Our target is pyruvate synthase.

Target sequence: MVNMIEIRFHGRGGQGAKSAAQLVAESALDDGKYIQAFPEYGPERSGAPMKTFVRISDTPIKTYQPVVNPNIVIVIDPTLLDSVDVTEGLGKDGILLVNTKYDAKSIKKKTKFGGKVYVVDATKIALETLKRNIPNIAMLGALIKITNIVDISKLKEKIKAMFLKKLGEELTKANIEALMRGYKEVRGE

Starting minibinder sequence: SEEKELIKILLRAILSVPDYSTEVIKIKIEKLKKLAKKYKNKEKLHQVIEQLIEVMERELERRR

Everything we say about binding is inferred from computed structures; neither the structures nor the outcomes were measured.

## Binder position 4

We begin with glutamine in place of Lys4. Against the parent, meaning the best design so far, this variant roughly ties on predicted affinity. The lysine, on the binder's first helix, only grazes the target's Leu29 and Asp30. Glutamine makes a hydrogen bond to the backbone of Leu29, apparently for little net gain, so we keep lysine.

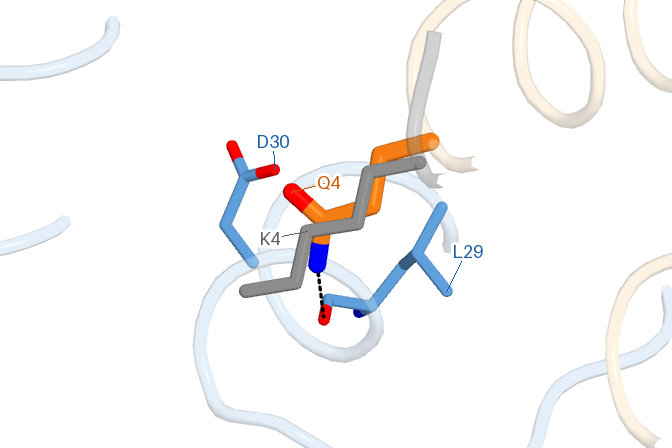
Glutamine in place of Lys4 near the target's Leu29 and Asp30, with the old side chain gray, the new one orange and target residues blue. Dashes in these pictures mark polar contacts in a single prediction; some don't hold up in repeat predictions, and the text doesn't count them.

## Binder position 15

With alanine in place of Leu15, predicted affinity slips. Leucine rests against the target's Gln22, Ala37 and Phe38, while alanine offers just a backbone hydrogen bond to the target's Lys18. A methyl group probably cannot cover that largely nonpolar patch. Leucine stays.

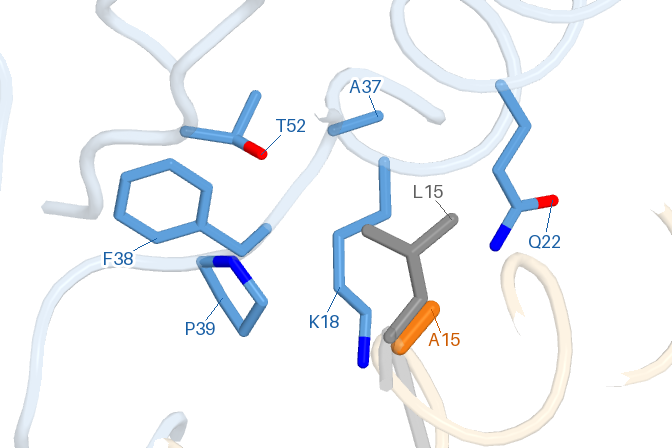
Alanine in place of Leu15, with the target's Lys18, Gln22, Ala37 and Phe38.

## Binder position 11

Now take aspartate in place of Leu11, one turn back along the helix. The binder is predicted to bind far more loosely. Leucine lies against Ile35 and Ala37 on a target strand; with aspartate, the model cannot place the binder reliably. Burying a charge against hydrophobic side chains would be costly, which may be why. We discard the swap.

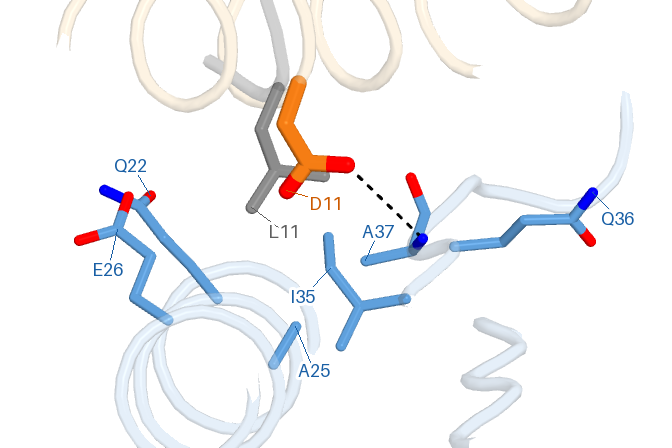
Aspartate in place of Leu11, with the target's Ile35, Gln36 and Ala37.

## Binder positions 11 and 15

Next come alanine in place of Leu11 and valine in place of Leu15. Against the parent, this design loses heavily on predicted affinity. The leucines together cover the target's Gln22, Ile35, Ala37 and Phe38, and their replacements yield no trustworthy complex. Shrinking both plausibly hollows out the interface, though we cannot divide the blame. Both leucines remain.

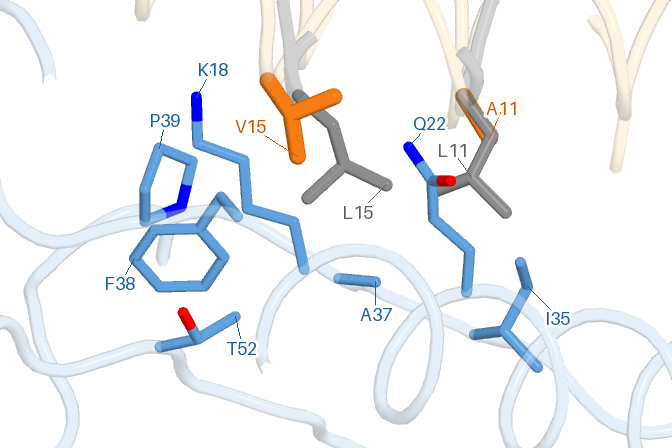
Alanine in place of Leu11 and valine in place of Leu15, with the target's Gln22, Ile35, Ala37 and Phe38.

## Binder position 18

When we put phenylalanine in place of Pro18, modelled affinity climbs. Proline meets the target's Pro39 and Tyr41; phenylalanine keeps both and extends to Glu40 and Gly42. A larger hydrophobic side chain seems to suit this stretch, where a target strand runs into a loop. Elsewhere, the binder's Gln47 gains a hydrogen bond to the backbone of the target's Ile35. This design becomes the parent.

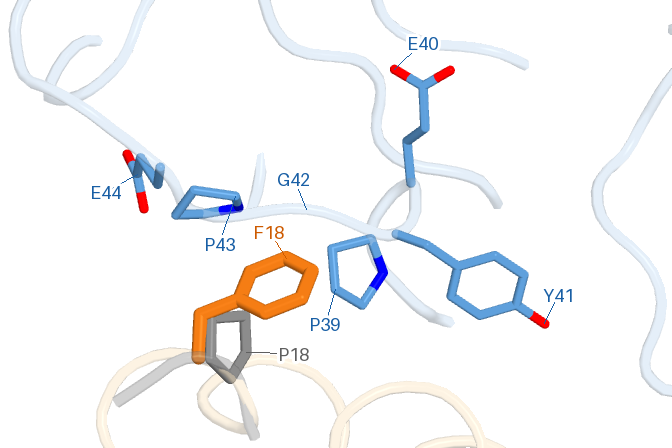
Phenylalanine in place of Pro18, with the target's Pro39, Glu40, Tyr41 and Gly42.

## Binder positions 11 and 62

After we put lysine in place of Leu11 and tyrosine in place of Arg62, the binder is expected to bind much more weakly. In the parent, Leu11 meets the target's Ile35 and Ala37, and Arg62, on the binder's third helix, meets the target's Gly42 and Pro43. The variant has no dependable binding arrangement. Another charge at position 11 is the natural suspect, but the tyrosine could contribute. We keep neither.

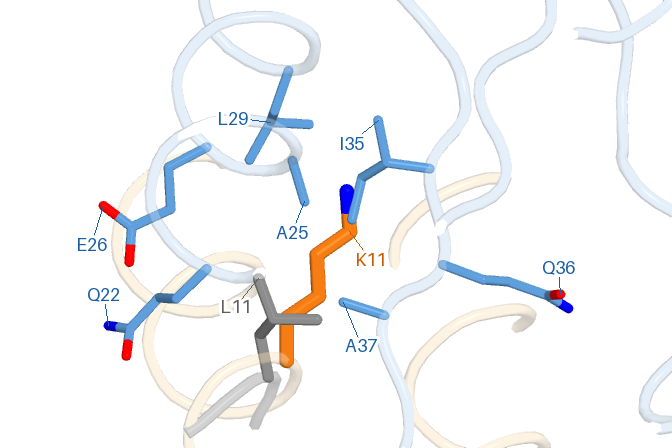
Lysine in place of Leu11, laid onto the parent's pose, with the target's Leu29, Ile35 and Ala37.

## Binder positions 11 and 14

Here we have isoleucine in place of Leu11 and threonine in place of Ile14. The design about ties with the parent on computed affinity. Isoleucine holds the target's Ile35 but loses Ala37, and threonine still touches the target's Phe38. The binder's Asp19 also gains a salt bridge with the target's Lys18. Much of the nonpolar contact survives, which may explain the tie. The parent stands.

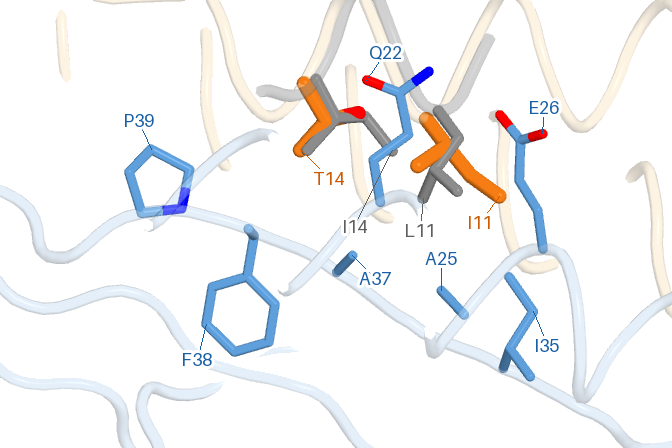
Isoleucine in place of Leu11 and threonine in place of Ile14, with the target's Ile35, Ala37 and Phe38.

## Binder positions 11 and 43

With valine in place of Leu11 and tryptophan in place of Glu43, predicted affinity falls sharply. The shorter valine hardly reaches the target's Ile35 and Ala37. Glutamate had a hydrogen bond to the target's Tyr34 and lay against both that ring and Pro60, whereas tryptophan finds no lasting contact. Either loss could matter, and both swaps are dropped.

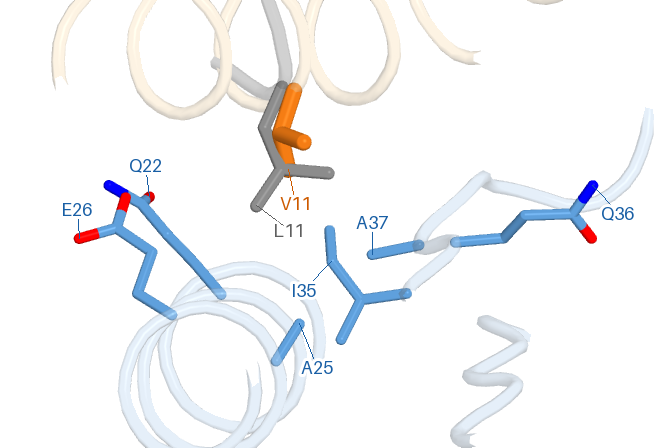
Valine in place of Leu11, with the target's Ile35, Gln36 and Ala37.

## Binder position 59

Given glutamine in place of Glu59, the binder is predicted to bind much as before. Glutamate only skims the target's Gly42, and glutamine skims Tyr41 and Gly42. This position seems too peripheral for its charge to count for much. Glutamate stays.

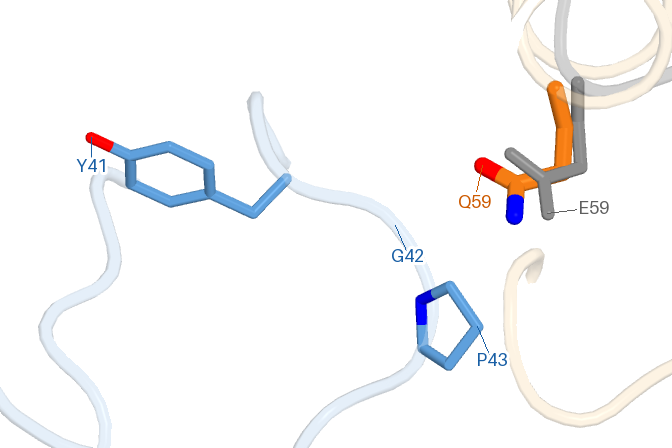
Glutamine in place of Glu59, with the target's Tyr41, Gly42 and Pro43.

## Binder position 58

Consider asparagine in place of Arg58. Against the parent, this variant loses on predicted affinity. Arginine reaches from the third helix to make hydrogen bonds with the target's Tyr41, Gln65 and the backbone of Tyr64. Asparagine is polar too, but presumably too short, since it holds no consistent contact with the target. We keep arginine.

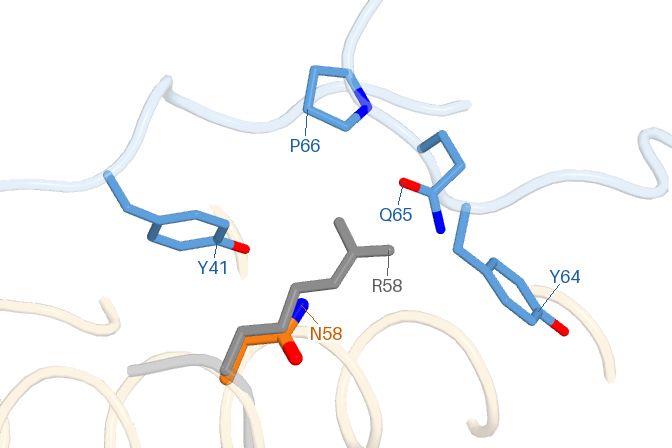
Asparagine in place of Arg58, with the target's Tyr41, Tyr64 and Gln65.

## Binder position 58 again

With tyrosine in place of Arg58, modelled affinity slips. Tyrosine leans on the target's Tyr41, as arginine does, but makes none of its hydrogen bonds. Together with asparagine, this suggests that the site needs both reach and well-placed hydrogen bond donors. Arginine stays.

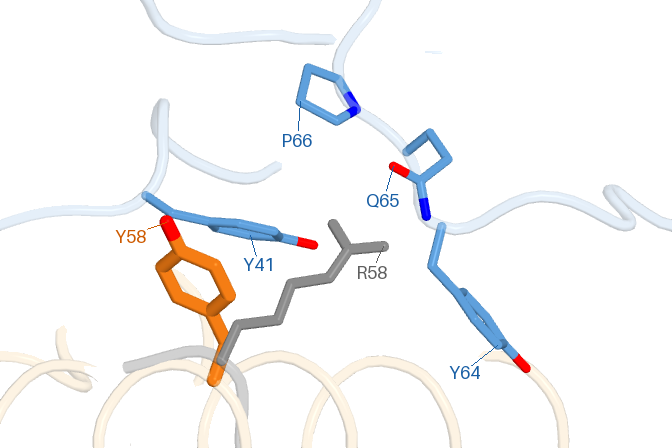
Tyrosine in place of Arg58, with the target's Tyr41, Tyr64 and Gln65.

## Binder position 47

After we put histidine in place of Gln47, the binder is expected to bind more loosely. Glutamine, on the third helix, bridges the backbones of the target's Ile35 and Ile61 with hydrogen bonds. Histidine keeps the bond to Ile61, trades the other for one to Gln36, and touches Tyr64. The flexible amide may simply fit better, but the contacts do not settle it. Glutamine remains.

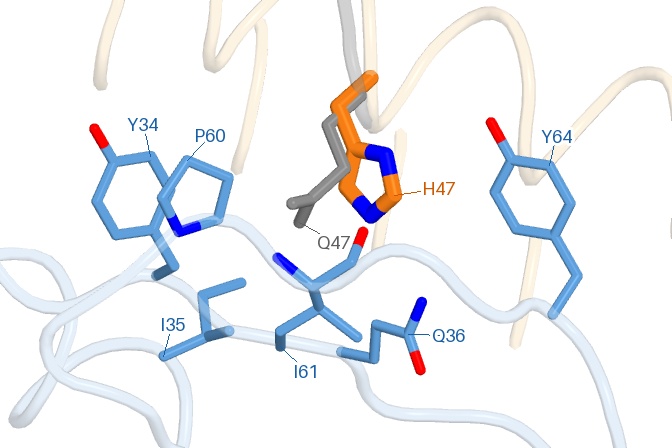
Histidine in place of Gln47, with the target's Ile35, Gln36, Ile61 and Tyr64.

## Binder position 51

One turn along, we have leucine in place of Gln51. Against the parent, this design wins on predicted affinity. Glutamine sits against the target's Gln36 and Tyr64; leucine keeps both and adds Phe38, which the binder's Val55 now reaches too. A compact hydrophobic side chain plausibly suits the space between these aromatic rings. The gain comes even though the binder's Gln47 loses its bond to the target's Ile35. We carry leucine forward.

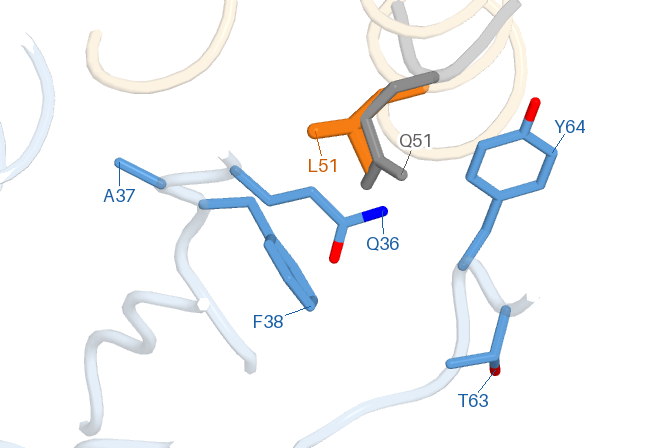
Leucine in place of Gln51, with the target's Gln36, Phe38 and Tyr64.

## Binder positions 11 and 52

With isoleucine in place of Leu11 and alanine in place of Leu52, computed affinity climbs. In this parent, Leu11 contacts only the target's Ile35, while isoleucine takes in Ala37 as well. Position 52 has no persistent target contact before or after, and the binder's Val17 newly meets the target's Pro39. Alanine might let the helices settle differently, but neither swap is tested alone, so the credit belongs to the pair. Both enter the parent.

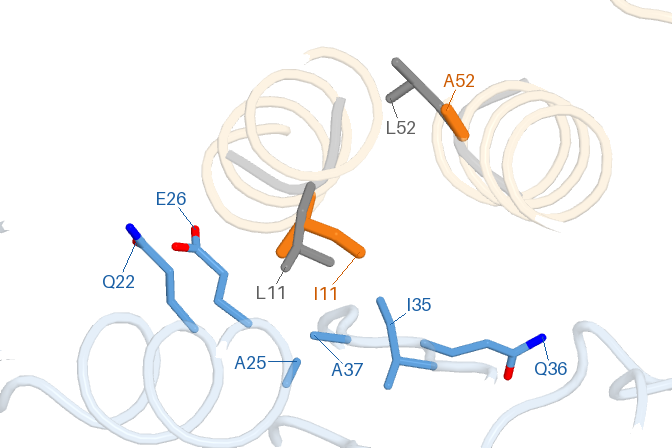
Isoleucine in place of Leu11 and alanine in place of Leu52, with the target's Ile35, Gln36 and Ala37.

## Binder position 51 again

Once we put tyrosine in place of Leu51, the binder is predicted to bind far more loosely. Tyrosine touches the same target residues: Gln36, Phe38 and Tyr64. But look at the rest of the binder: Ile11 loses the target's Ala37, Leu15 loses its Lys18, and Glu50 loses its Tyr64. The ring may be too bulky, nudging the helices out of position. Leucine stays.

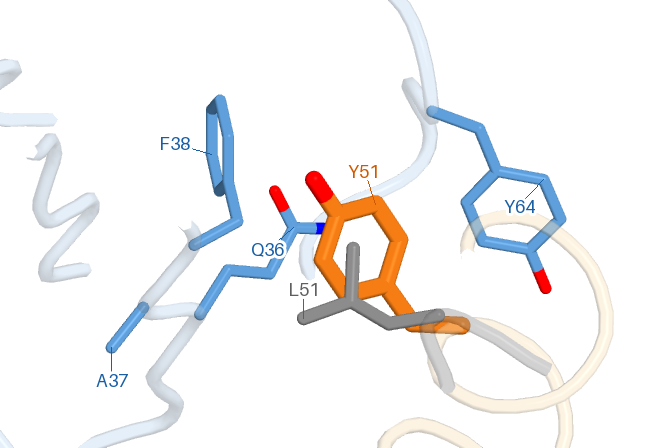
Tyrosine in place of Leu51, with the target's Gln36, Ala37, Phe38 and Tyr64.

## Binder position 54

Now we reverse a charge, with lysine in place of Glu54. The variant about ties with the parent on predicted affinity. Both side chains lie against the target's Tyr64, so the contact probably depends on their hydrocarbon stems more than their charged tips. We keep glutamate.

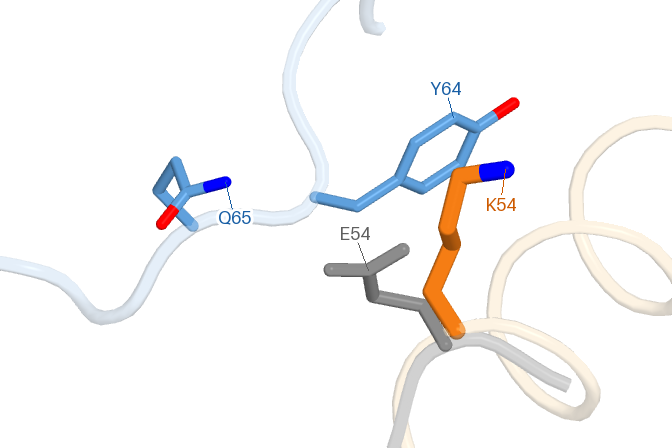
Lysine in place of Glu54, with the target's Tyr64 and Gln65.

## Binder position 18 again

With isoleucine in place of Phe18, modelled affinity is more or less preserved. In this parent, phenylalanine spans the target's Pro39, Tyr41, Gly42, Pro43 and Met50, yet isoleucine keeps only Tyr41. The contacts alone do not explain the tie; perhaps hydrophobic bulk against Tyr41 supplies most of the benefit. Phenylalanine remains.

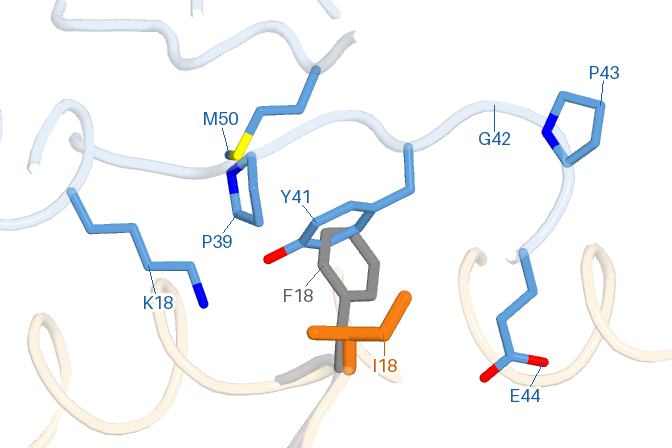
Isoleucine in place of Phe18, with the target's Pro39, Tyr41, Gly42, Pro43 and Met50.

## Binder positions 18 and 55

After we put glutamine in place of Phe18 and aspartate in place of Val55, the binder is expected to bind more loosely. Glutamine gives up the ring's broad contact and merely brushes the target's Lys18 and Tyr41. Aspartate has only glancing contact with the target's Phe38, where valine sat snugly. Both swaps bring polar groups to largely nonpolar surface, so either could be responsible. We keep neither.

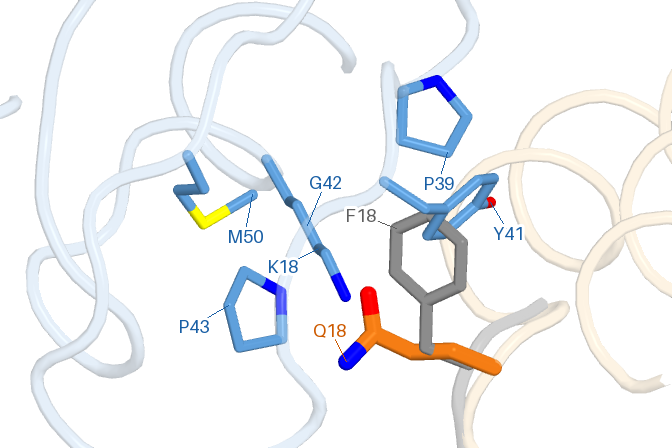
Glutamine in place of Phe18, with the target's Lys18, Pro39 and Tyr41.

## What this target wants

The best design carries Ile11, Phe18, Leu51 and Ala52. It has a confidently modelled interface and is predicted to bind far better than our starting point.

Final sequence: SEEKELIKILIRAILSVFDYSTEVIKIKIEKLKKLAKKYKNKEKLHQVIELAIEVMERELERRR

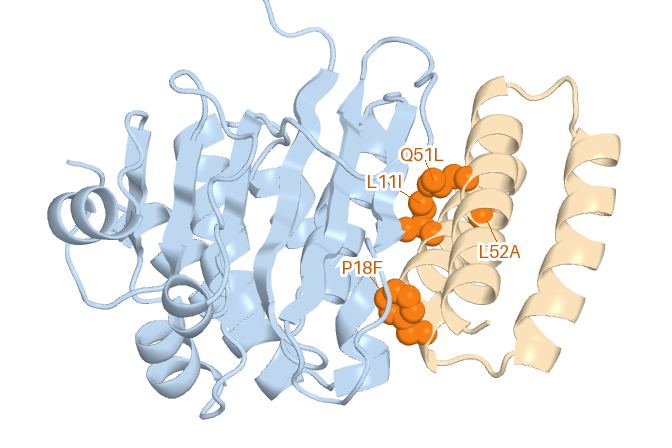
The whole final complex, with the target pale blue, the binder pale orange and the side chains that differ from the start as orange spheres.

The predictions favor a hydrophobic stripe on the binder's first helix. That means leucine or isoleucine at 11 against the target's Ile35 and Ala37, leucine at 15 against its Ala37 and Phe38, and phenylalanine or isoleucine at 18 against its Tyr41. On the third helix, they favor leucine at 51 between the target's Phe38 and Tyr64, with Gln47 and Arg58 making hydrogen bonds to the backbones of the target's Ile61 and Tyr64, respectively. Alanine at 52 is supported only in company with Ile11.

Around this core, the binder's Lys8, Arg12 and Asp19 form modelled salt bridges with the target's Asp30, Glu26 and Lys18, though their importance is untested. Binder positions 4, 54 and 59 tolerate the polar swaps tried.

The predictions argue against charge at 11, alanine at 15, tyrosine at 51, histidine at 47, and replacing Arg58 with a residue that loses its hydrogen bonds. Paired swaps add more tentative warnings against small residues at 11, tryptophan at 43, and polar residues at 18 and 55.